Fitting a nanobody to a CoA-binding domain protein

A protein surface that mixes greasy side chains with charges and exposed backbone poses a double problem. A binder must cover the nonpolar parts closely while supplying partners for the polar groups it cuts off from water. The surface here belongs to a CoA-binding domain protein from Synergistota, and the binder is a nanobody, numbered sequentially along its chain. All structures and outcomes below come from prediction, and real binding may differ.

Target sequence: MNMEEIIESYVCRPCKVAVIGASQKQDRPVFGVMEYLKGQNFDLYPVNPSIAGEEVLGFLCYSSLSEVPENVDVVCLFVSPRHQEPILEEIRKLPYKPVVWMQPGAENDEAERKLTEEGYTVVKGACIMMTHQVYCAGD

Starting nanobody: QVQLVESGGGLVQVGGSLRLSCVVSGSIRRNSIYGWYRQAPGKRREMVADIAPAFGTFYAGSVKGRFTISRDNAKKTSYLQMNNVKPEDTGVYYCRLGLFSSYWGQGTQVTVSS

Co-folded model of the target and the binder:
């Protein structure tokens, strides 16, 4: 899979996105990204144990990725590398392989290398909102 | 008319390094994707690396950690830095300008010898 295929299949087409490290706080970058993606008809699955059972932008927040009741197309990481090991293990336990998307500030070079060797598509350091704005606007 | 010209190919020893360049002439849309692809004899052309302004970089798993793509916007040039090369890196390397349109270079041969 190349960059063009990733953009066309997972960004320019609304899909199901698990948002790891979702927040209700409007000043957090993750909130603005979620608000943008909601406006673009993405199906969002917020994941944050601290606010599990509450809503973020009208979406039920889950305690963990394993609690999400659907297969997701993208697992979007907003949590820093030092907090990623539990979610990386959950991803590996899924019966399917979502795209693993590491937002700016969530870049994890070692995890990217290992997941790539295991057959995952990993995006590192790109902002999914900005990618949509640059490549999908005016479609 | 857009043209892509690769340079820097040649013979390199296993474990060695080589730097490929791709100079683009003509008008380029902002945010176009620069890519490097390769084709070994008897195999399909495969992606090696992509770079774009808003997206950053993306690498094939077989080259991750060994190869680095970069670009110089002022020179309209992309680079592929190949480090710790292996025999399986042998092939013809093509640069590509993609997404909004698809342009290819003519290719440059890289041969990895023991």
């Amino acid at each position: 899979m190349n960059m063009e295929e990733i953009i066309e299949s997972y960004v320019c087409r609304p899909c199901k996105v698990a948002v790891i490290g979702a927040s209700q706080k409007q000043d957090r970058p993750v909130f603005g990204v979620m608000e943008y993606l909601k406006g673009q008809n993405f199906d969002l699955y917020p994941v944050n144990p601290s606010i599990a059972g509450e809503e973020v932008l009208g979406f039920l927040c889950y305690s963990s990725l394993s609690e999400v009741p659907e297969n997701v197309d993208v697992v979007c990481l907003f949590v820093s590398p030092r907090h990623q090991e539990p979610i990386l293990e959950e991803i590996r336990k899924l019966p399917y392989k979502p795209v693993v998307w590491m937002q700016p500030g969530a870049e994890n070079d070692e995890a990217e290398r290992k997941l790539t060797e295991e057959g995952y598509t990993v995006v590192k350091g790109a902002c999914i909102m900005m990618t949509h704005q640059v490549y999908c606007a005016g479609d | 008319q857009v043209q892509l010209v690769e340079s820097g190919g040649g013979l390199v020893q296993v474990g060695g390094s080589l730097r490929l360049s791709c100079v683009v002439s003509g008008s380029i849309r902002r945010n176009s994707i620069y890519g490097w692809y390769r084709q070994a004899p008897g195999k399909r052309r495969e992606m090696v690396a992509d770079i774009a302004p808003a997206f950053g970089t993306f690498y094939a798993g077989s080259v991750k950690g060994r190869f680095t793509i970069s670009r110089d916007n002022a020179k309209k040039t992309s680079y592929l830095q190949m480090n710790n090369v292996k025999p399986e890196d042998t092939g013809v390397y093509y640069c590509r300008l993609g997404l909004f349109s698809s342009y290819w270079g003519q290719g440059t041969q890289v041969t990895v010898s023991s």

At the start, the nanobody's CDR2 loop lays Phe55 against target Met3, Ile6, Ile7, Trp101, Val123, Ala126 and Thr131. CDR1 and CDR3 both reach target Tyr135, while the nanobody's Arg96 and Lys64 form salt bridges with target Glu4 and Glu112, respectively. This design is the current lead until a candidate improves on it.

The first candidate, D50F, is predicted to destabilize the complex severely. In the lead, Asp50 of CDR2 rests against target Met3 and hydrogen bonds to its backbone. A phenyl ring cannot make that bond and needs more room, which may explain why no reliable pose emerges.

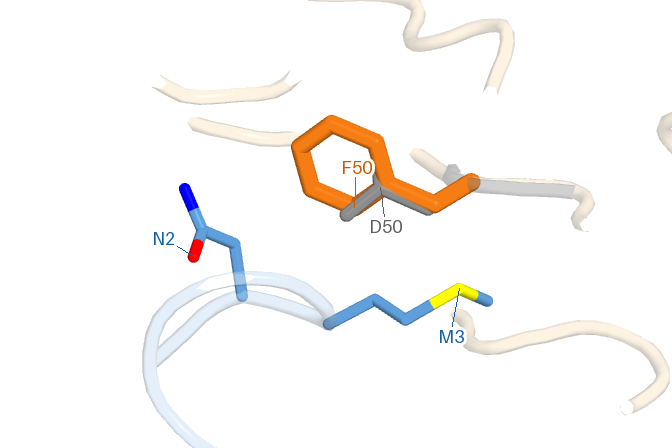
D50F overlaid on the earlier pose near target Asn2 and Met3, with the old side chain gray, the new one orange and target residues blue. In every panel, a dashed line is a polar contact in that particular model; the text follows the consensus of the predictions, so the two can differ.

With I33S/D50P, computed binding falls steeply. Serine gives up the nonpolar bulk that Ile33 of CDR1 sets against target Met3 and Glu4, and proline removes the Asp50 hydrogen bond. The placement becomes uncertain, and either substitution could be responsible.

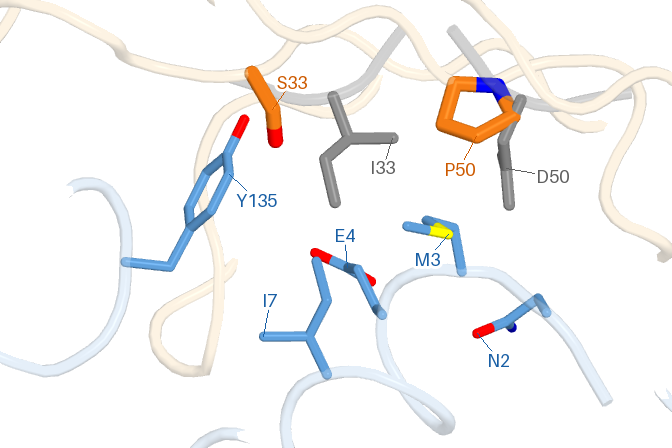
I33S/D50P with target Asn2, Met3, Glu4, Ile7 and Tyr135.

G56S makes the modelled interface deteriorate. Gly56 in CDR2 only grazes target Met3, yet the serine version has no dependable pose. Glycine may allow a backbone turn or a close approach that a side chain hinders.

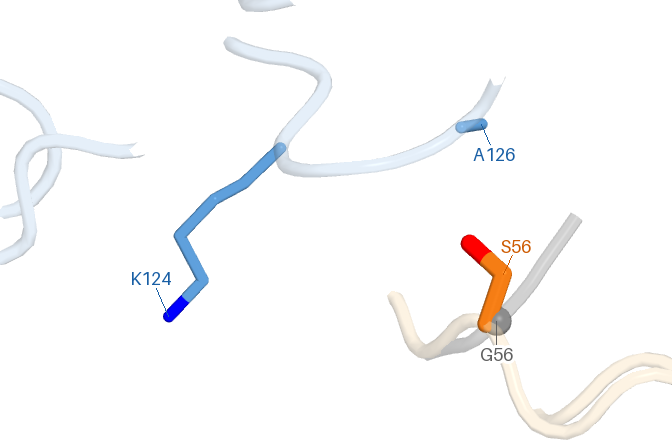
G56S overlaid on the earlier pose beside target Lys124 and Ala126.

F58L is predicted to stabilize the complex. Phe58 in CDR2 lies against target Asn2, Ile6 and Thr121; leucine keeps Asn2 and Ile6 but trades Thr121 for Met3. Elsewhere, the backbones of nanobody Pro53 and Phe100 gain hydrogen bonds to target Tyr135 and Glu4, respectively, although Asn31 and Leu99 lose some packing. The smaller nonpolar side chain seems to let the nanobody settle more favorably. This candidate becomes the current lead.

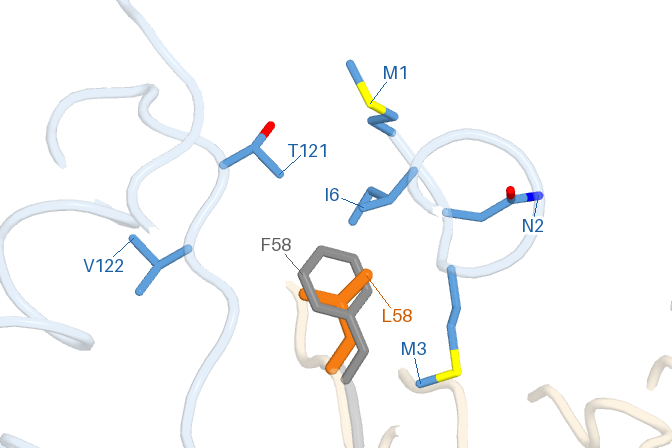
F58L among target Asn2, Met3, Ile6 and Thr121.

D50T sends computed binding sharply down. Threonine is small and polar, but no trustworthy pose remains. It lacks aspartate's charge and reach, so the hydrogen bond to the backbone of target Met3 probably requires more than polarity alone.

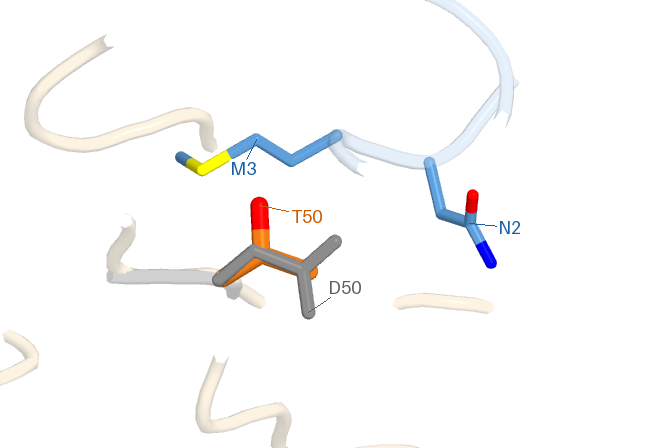
D50T overlaid on the earlier pose near target Asn2 and Met3.

Under G56H, the modelled interface deteriorates badly. A ring replaces a residue that scarcely meets target Met3, and the nanobody again cannot be placed with confidence. Histidine fares worse than serine did, consistent with a position that has little room.

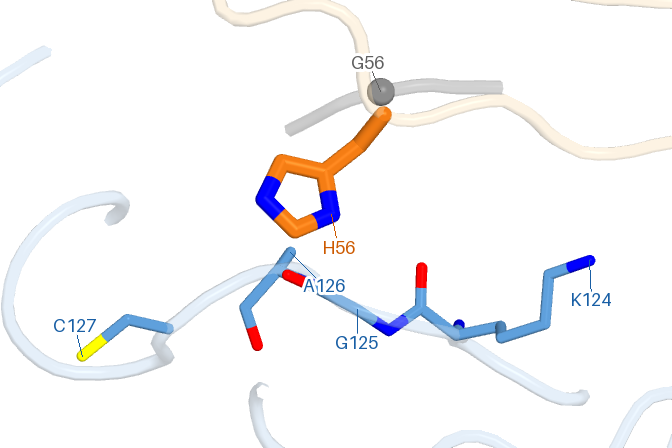
G56H overlaid on the earlier pose beside target Lys124, Gly125, Ala126 and Cys127.

Computed binding goes up with F100N. This CDR3 position loses its ring contact with target Glu8 but keeps its backbone hydrogen bond to target Glu4, and the neighboring nanobody Leu99 gains one to Glu4 too. A small polar residue plausibly suits this acidic patch better and lets the backbone approach. F100N joins F58L in the current lead.

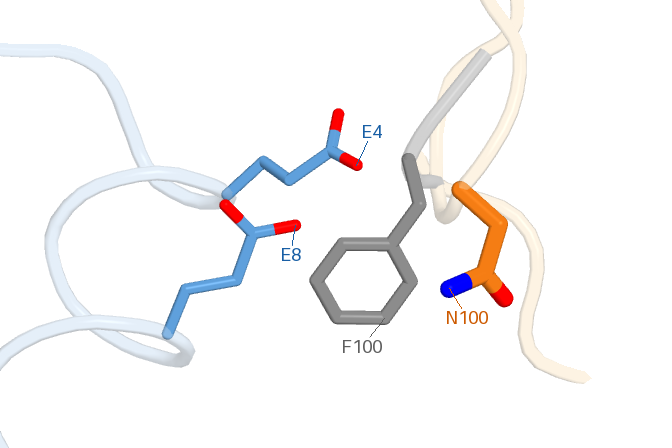
F100N beside target Glu4 and Glu8.

P53L/A54M is predicted to destabilize the complex greatly. In CDR2, Leu53 keeps the backbone hydrogen bond to target Tyr135, and Met54 adds target Met130 to alanine's contact with Val134. However, nanobody Asn31 and Asn100 lose their backbone hydrogen bonds, and Ala52 leaves target Met3. New contacts, including one between the backbones of nanobody Thr57 and target Lys124, suggest a shift that costs more than it gains.

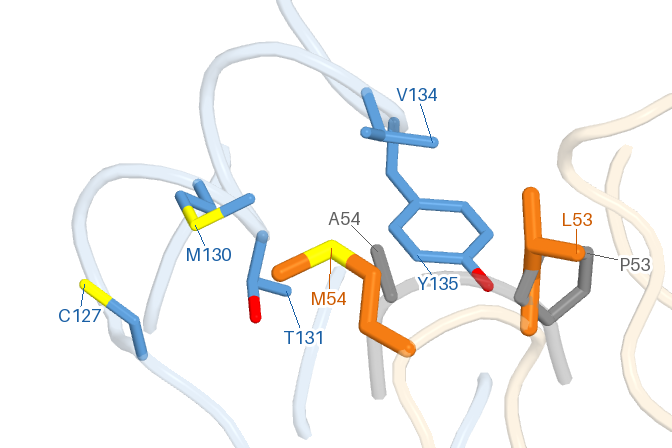
P53L/A54M with target Met130, Thr131, Val134 and Tyr135.

For P53V/L58D, computed binding drops heavily. No reliable pose shows what becomes of Pro53's bond to target Tyr135 or Leu58's packing on target Asn2, Met3 and Ile6. Valine loosens the backbone constraint and aspartate brings charge to a largely nonpolar patch; either could hurt.

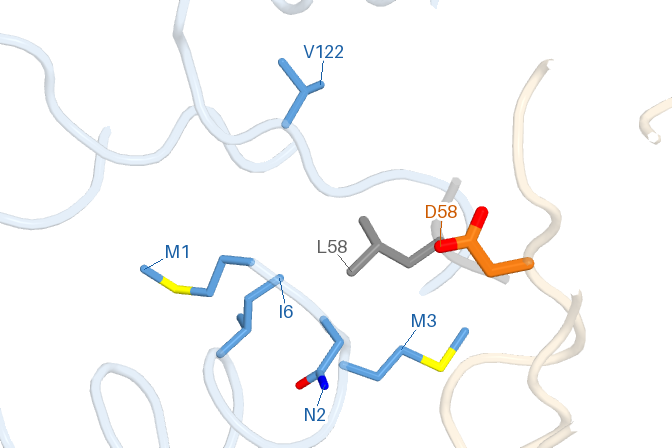
L58D near target Met1, Asn2, Met3 and Ile6.

A54F/F55L leaves the modelled interface about as good as before. Leu55 keeps target Met3, Ile7, Trp101 and Thr131 and adds Tyr135, but gives up Ile6, Val123 and Ala126. Phe54 leaves target Val134 for Ala126, Met130 and Thr131, so the new ring may partly compensate for the old one. The lead is unchanged.

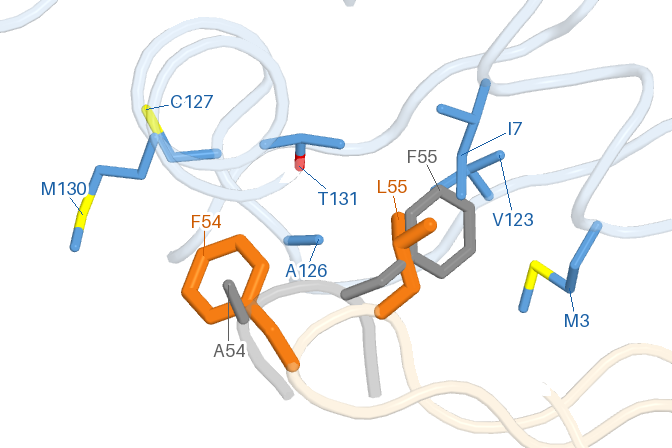
A54F/F55L among target Met3, Ile7, Val123, Ala126, Met130 and Thr131.

The modelled interface improves with I28V/N31L, both in CDR1. Position 28 has no lasting target contact before or after. Leu31 loses asparagine's backbone hydrogen bond to target Tyr135 but lies against both Val134 and Tyr135, and nanobody Leu99 regains its packing on target Glu4. Better nonpolar cover is a plausible cause, though the substitutions are not tested separately. Both enter the current lead.

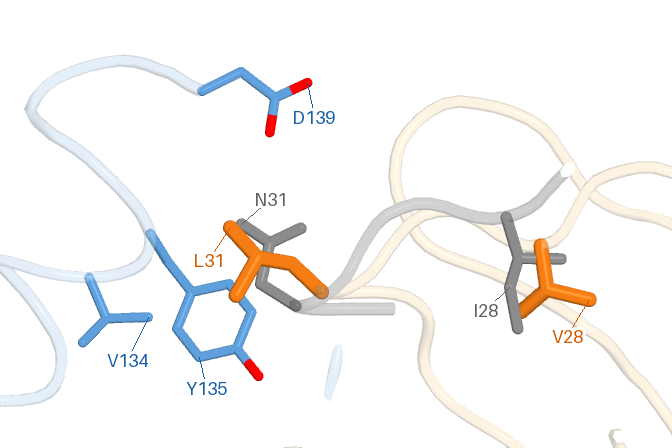
I28V/N31L with target Val134, Tyr135 and Asp139.

P53L on its own lowers computed binding. Here the backbone hydrogen bond to target Tyr135 disappears, and leucine only brushes that residue. Since the bond survived alongside Met54, it does not strictly need proline, but the rigid ring probably helps hold CDR2 in a favorable shape.

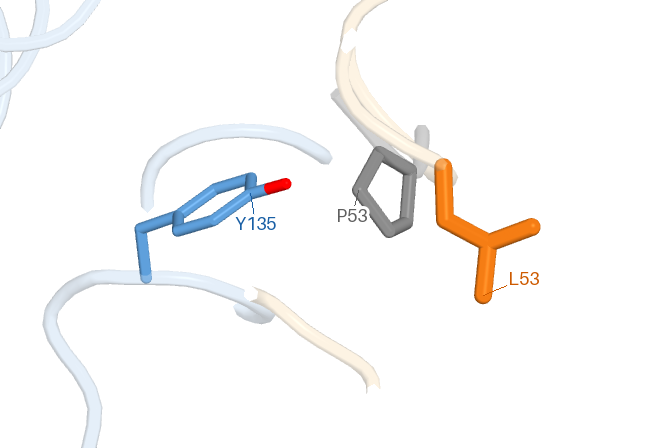
P53L beside target Tyr135.

F55L/L58N is predicted to destabilize the complex. Leu55 holds on to only Met3, Ile7 and Trp101 of the target, this time without a ring at position 54. Asn58 gains a hydrogen bond to the backbone of target Met1 and still touches Met3, but leaves Asn2 and Ile6. The new bond apparently cannot repay the packing lost across both positions.

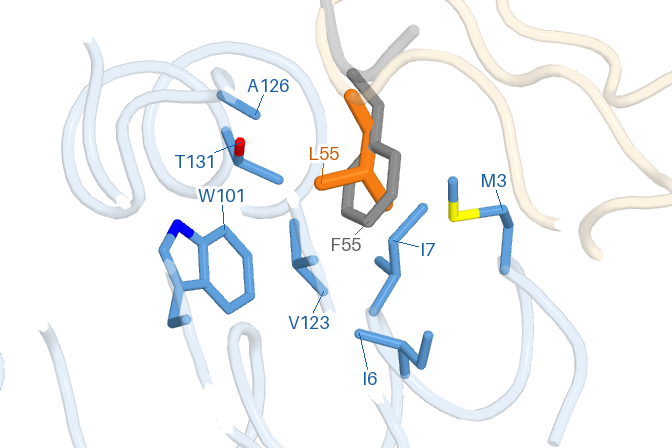
F55L among target Met3, Ile6, Ile7, Trp101, Val123, Ala126 and Thr131.

A52V brings a large fall in computed binding. Valine touches target Met3 just as alanine does, but its CDR2 neighbors are disturbed: Pro53 loses its bond to target Tyr135, Ala54 leaves target Val134, and Phe55 leaves target Met3. Despite new contacts elsewhere, the branched side chain seems to wedge the loop out of place.

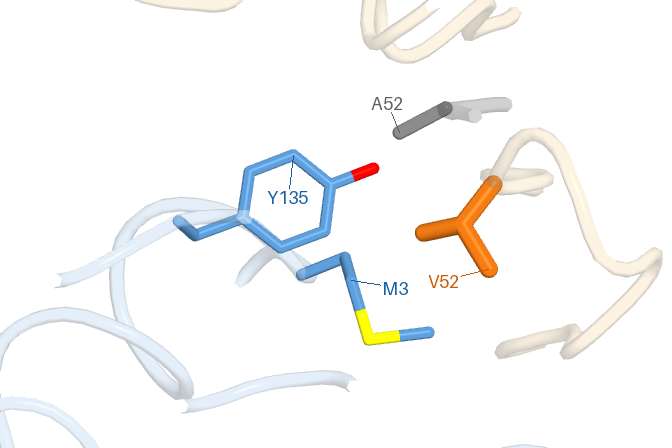
A52V next to target Met3 and Tyr135.

With R29I, the modelled interface deteriorates markedly. Neither residue at this CDR1 position contacts the target consistently, although nanobody Leu31 loses its packing on target Tyr135 and Leu99 on target Glu4. The contacts do not explain so large an effect; loop shape or longer-range attraction to the acidic target may be involved.

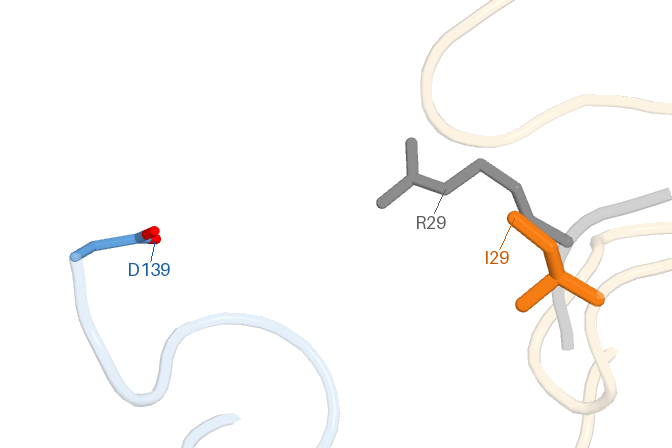
R29I with target Asp139.

F55Y is predicted to destabilize the complex strongly. Tyrosine adds just a hydroxyl to the ring nestled among target Met3, Ile6, Ile7, Trp101 and Val123, yet no convincing pose results. This nonpolar pocket probably offers the hydroxyl neither space nor a hydrogen bonding partner.

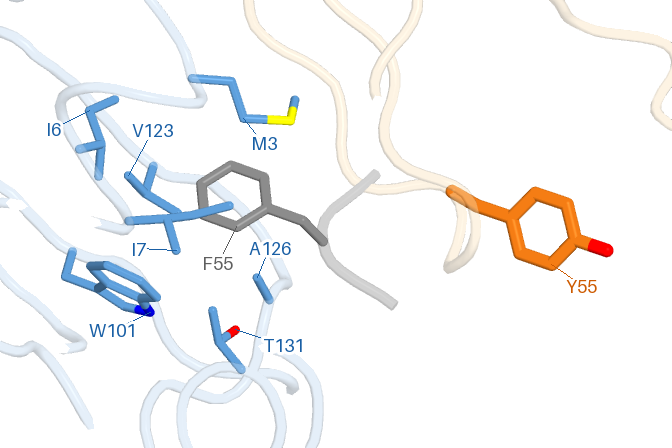
F55Y overlaid on the earlier pose among target Met3, Ile6, Ile7, Trp101 and Val123.

Computed binding goes far down with T57G. Thr57 in CDR2 only skims target Met3, and glycine likewise skims target Glu112. The larger losses lie nearby, where nanobody Pro53, Ala54 and Phe55 give up contacts with target Tyr135, Val134 and Ile6, respectively. Threonine may brace a loop that glycine leaves too flexible.

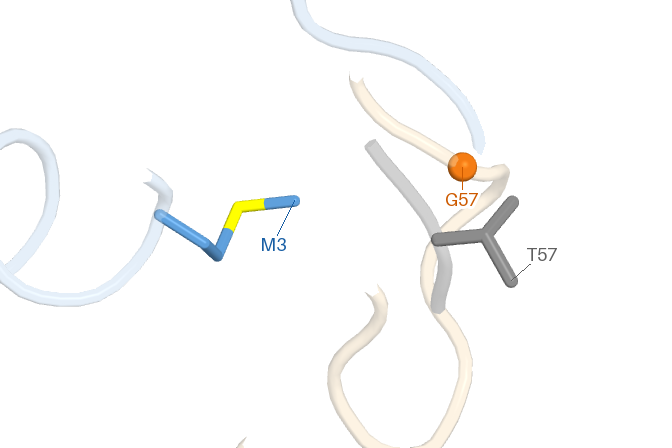
T57G near target Met3.

The best design overall carries I28V/N31L/F58L/F100N. Its computed binding is far better than that of the starting nanobody, and its interface is predicted with confidence.

Final nanobody: QVQLVESGGGLVQVGGSLRLSCVVSGSVRRLSIYGWYRQAPGKRREMVADIAPAFGTLYAGSVKGRFTISRDNAKKTSYLQMNNVKPEDTGVYYCRLGLNSSYWGQGTQVTVSS

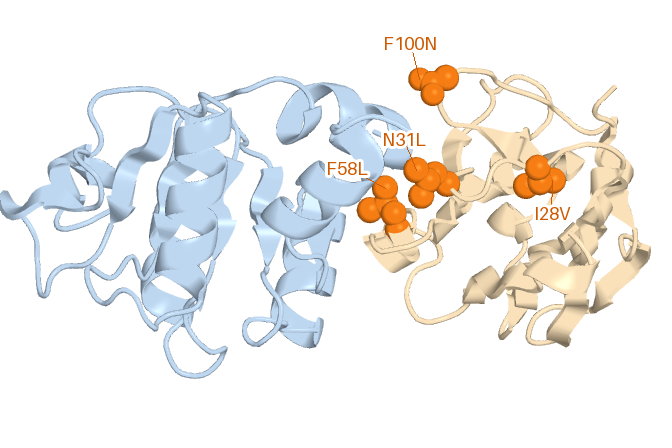
The final complex, with the target pale blue, the nanobody pale orange and side chains that differ from the start as orange spheres.

Against this target, the predictions favor a snug nonpolar core with precisely placed polar partners around it. The nanobody's Phe55 fills the pocket lined by target Met3, Ile6, Ile7 and Trp101, while Ile33, a small Ala52 and Leu58 surround target Met3. Leu31, introduced together with Val28, covers target Val134 and Tyr135. Among polar groups, the predictions favor Asp50 against the backbone of target Met3, and a small polar Asn100 where the CDR3 backbone meets target Glu4. The nanobody's Arg96 and Lys64 salt bridges and the Tyr37 hydrogen bond to target Asn2 persist, though no substitution tests them.

The predictions also favor keeping nanobody Pro53, Gly56 and Thr57, which seem to shape CDR2, and Arg29, whose role is unclear. They argue against replacing Asp50, enlarging position 52 or 56, or adding a hydroxyl at 55. Polar residues at 58 also look unpromising, although they appear only in combination with other substitutions.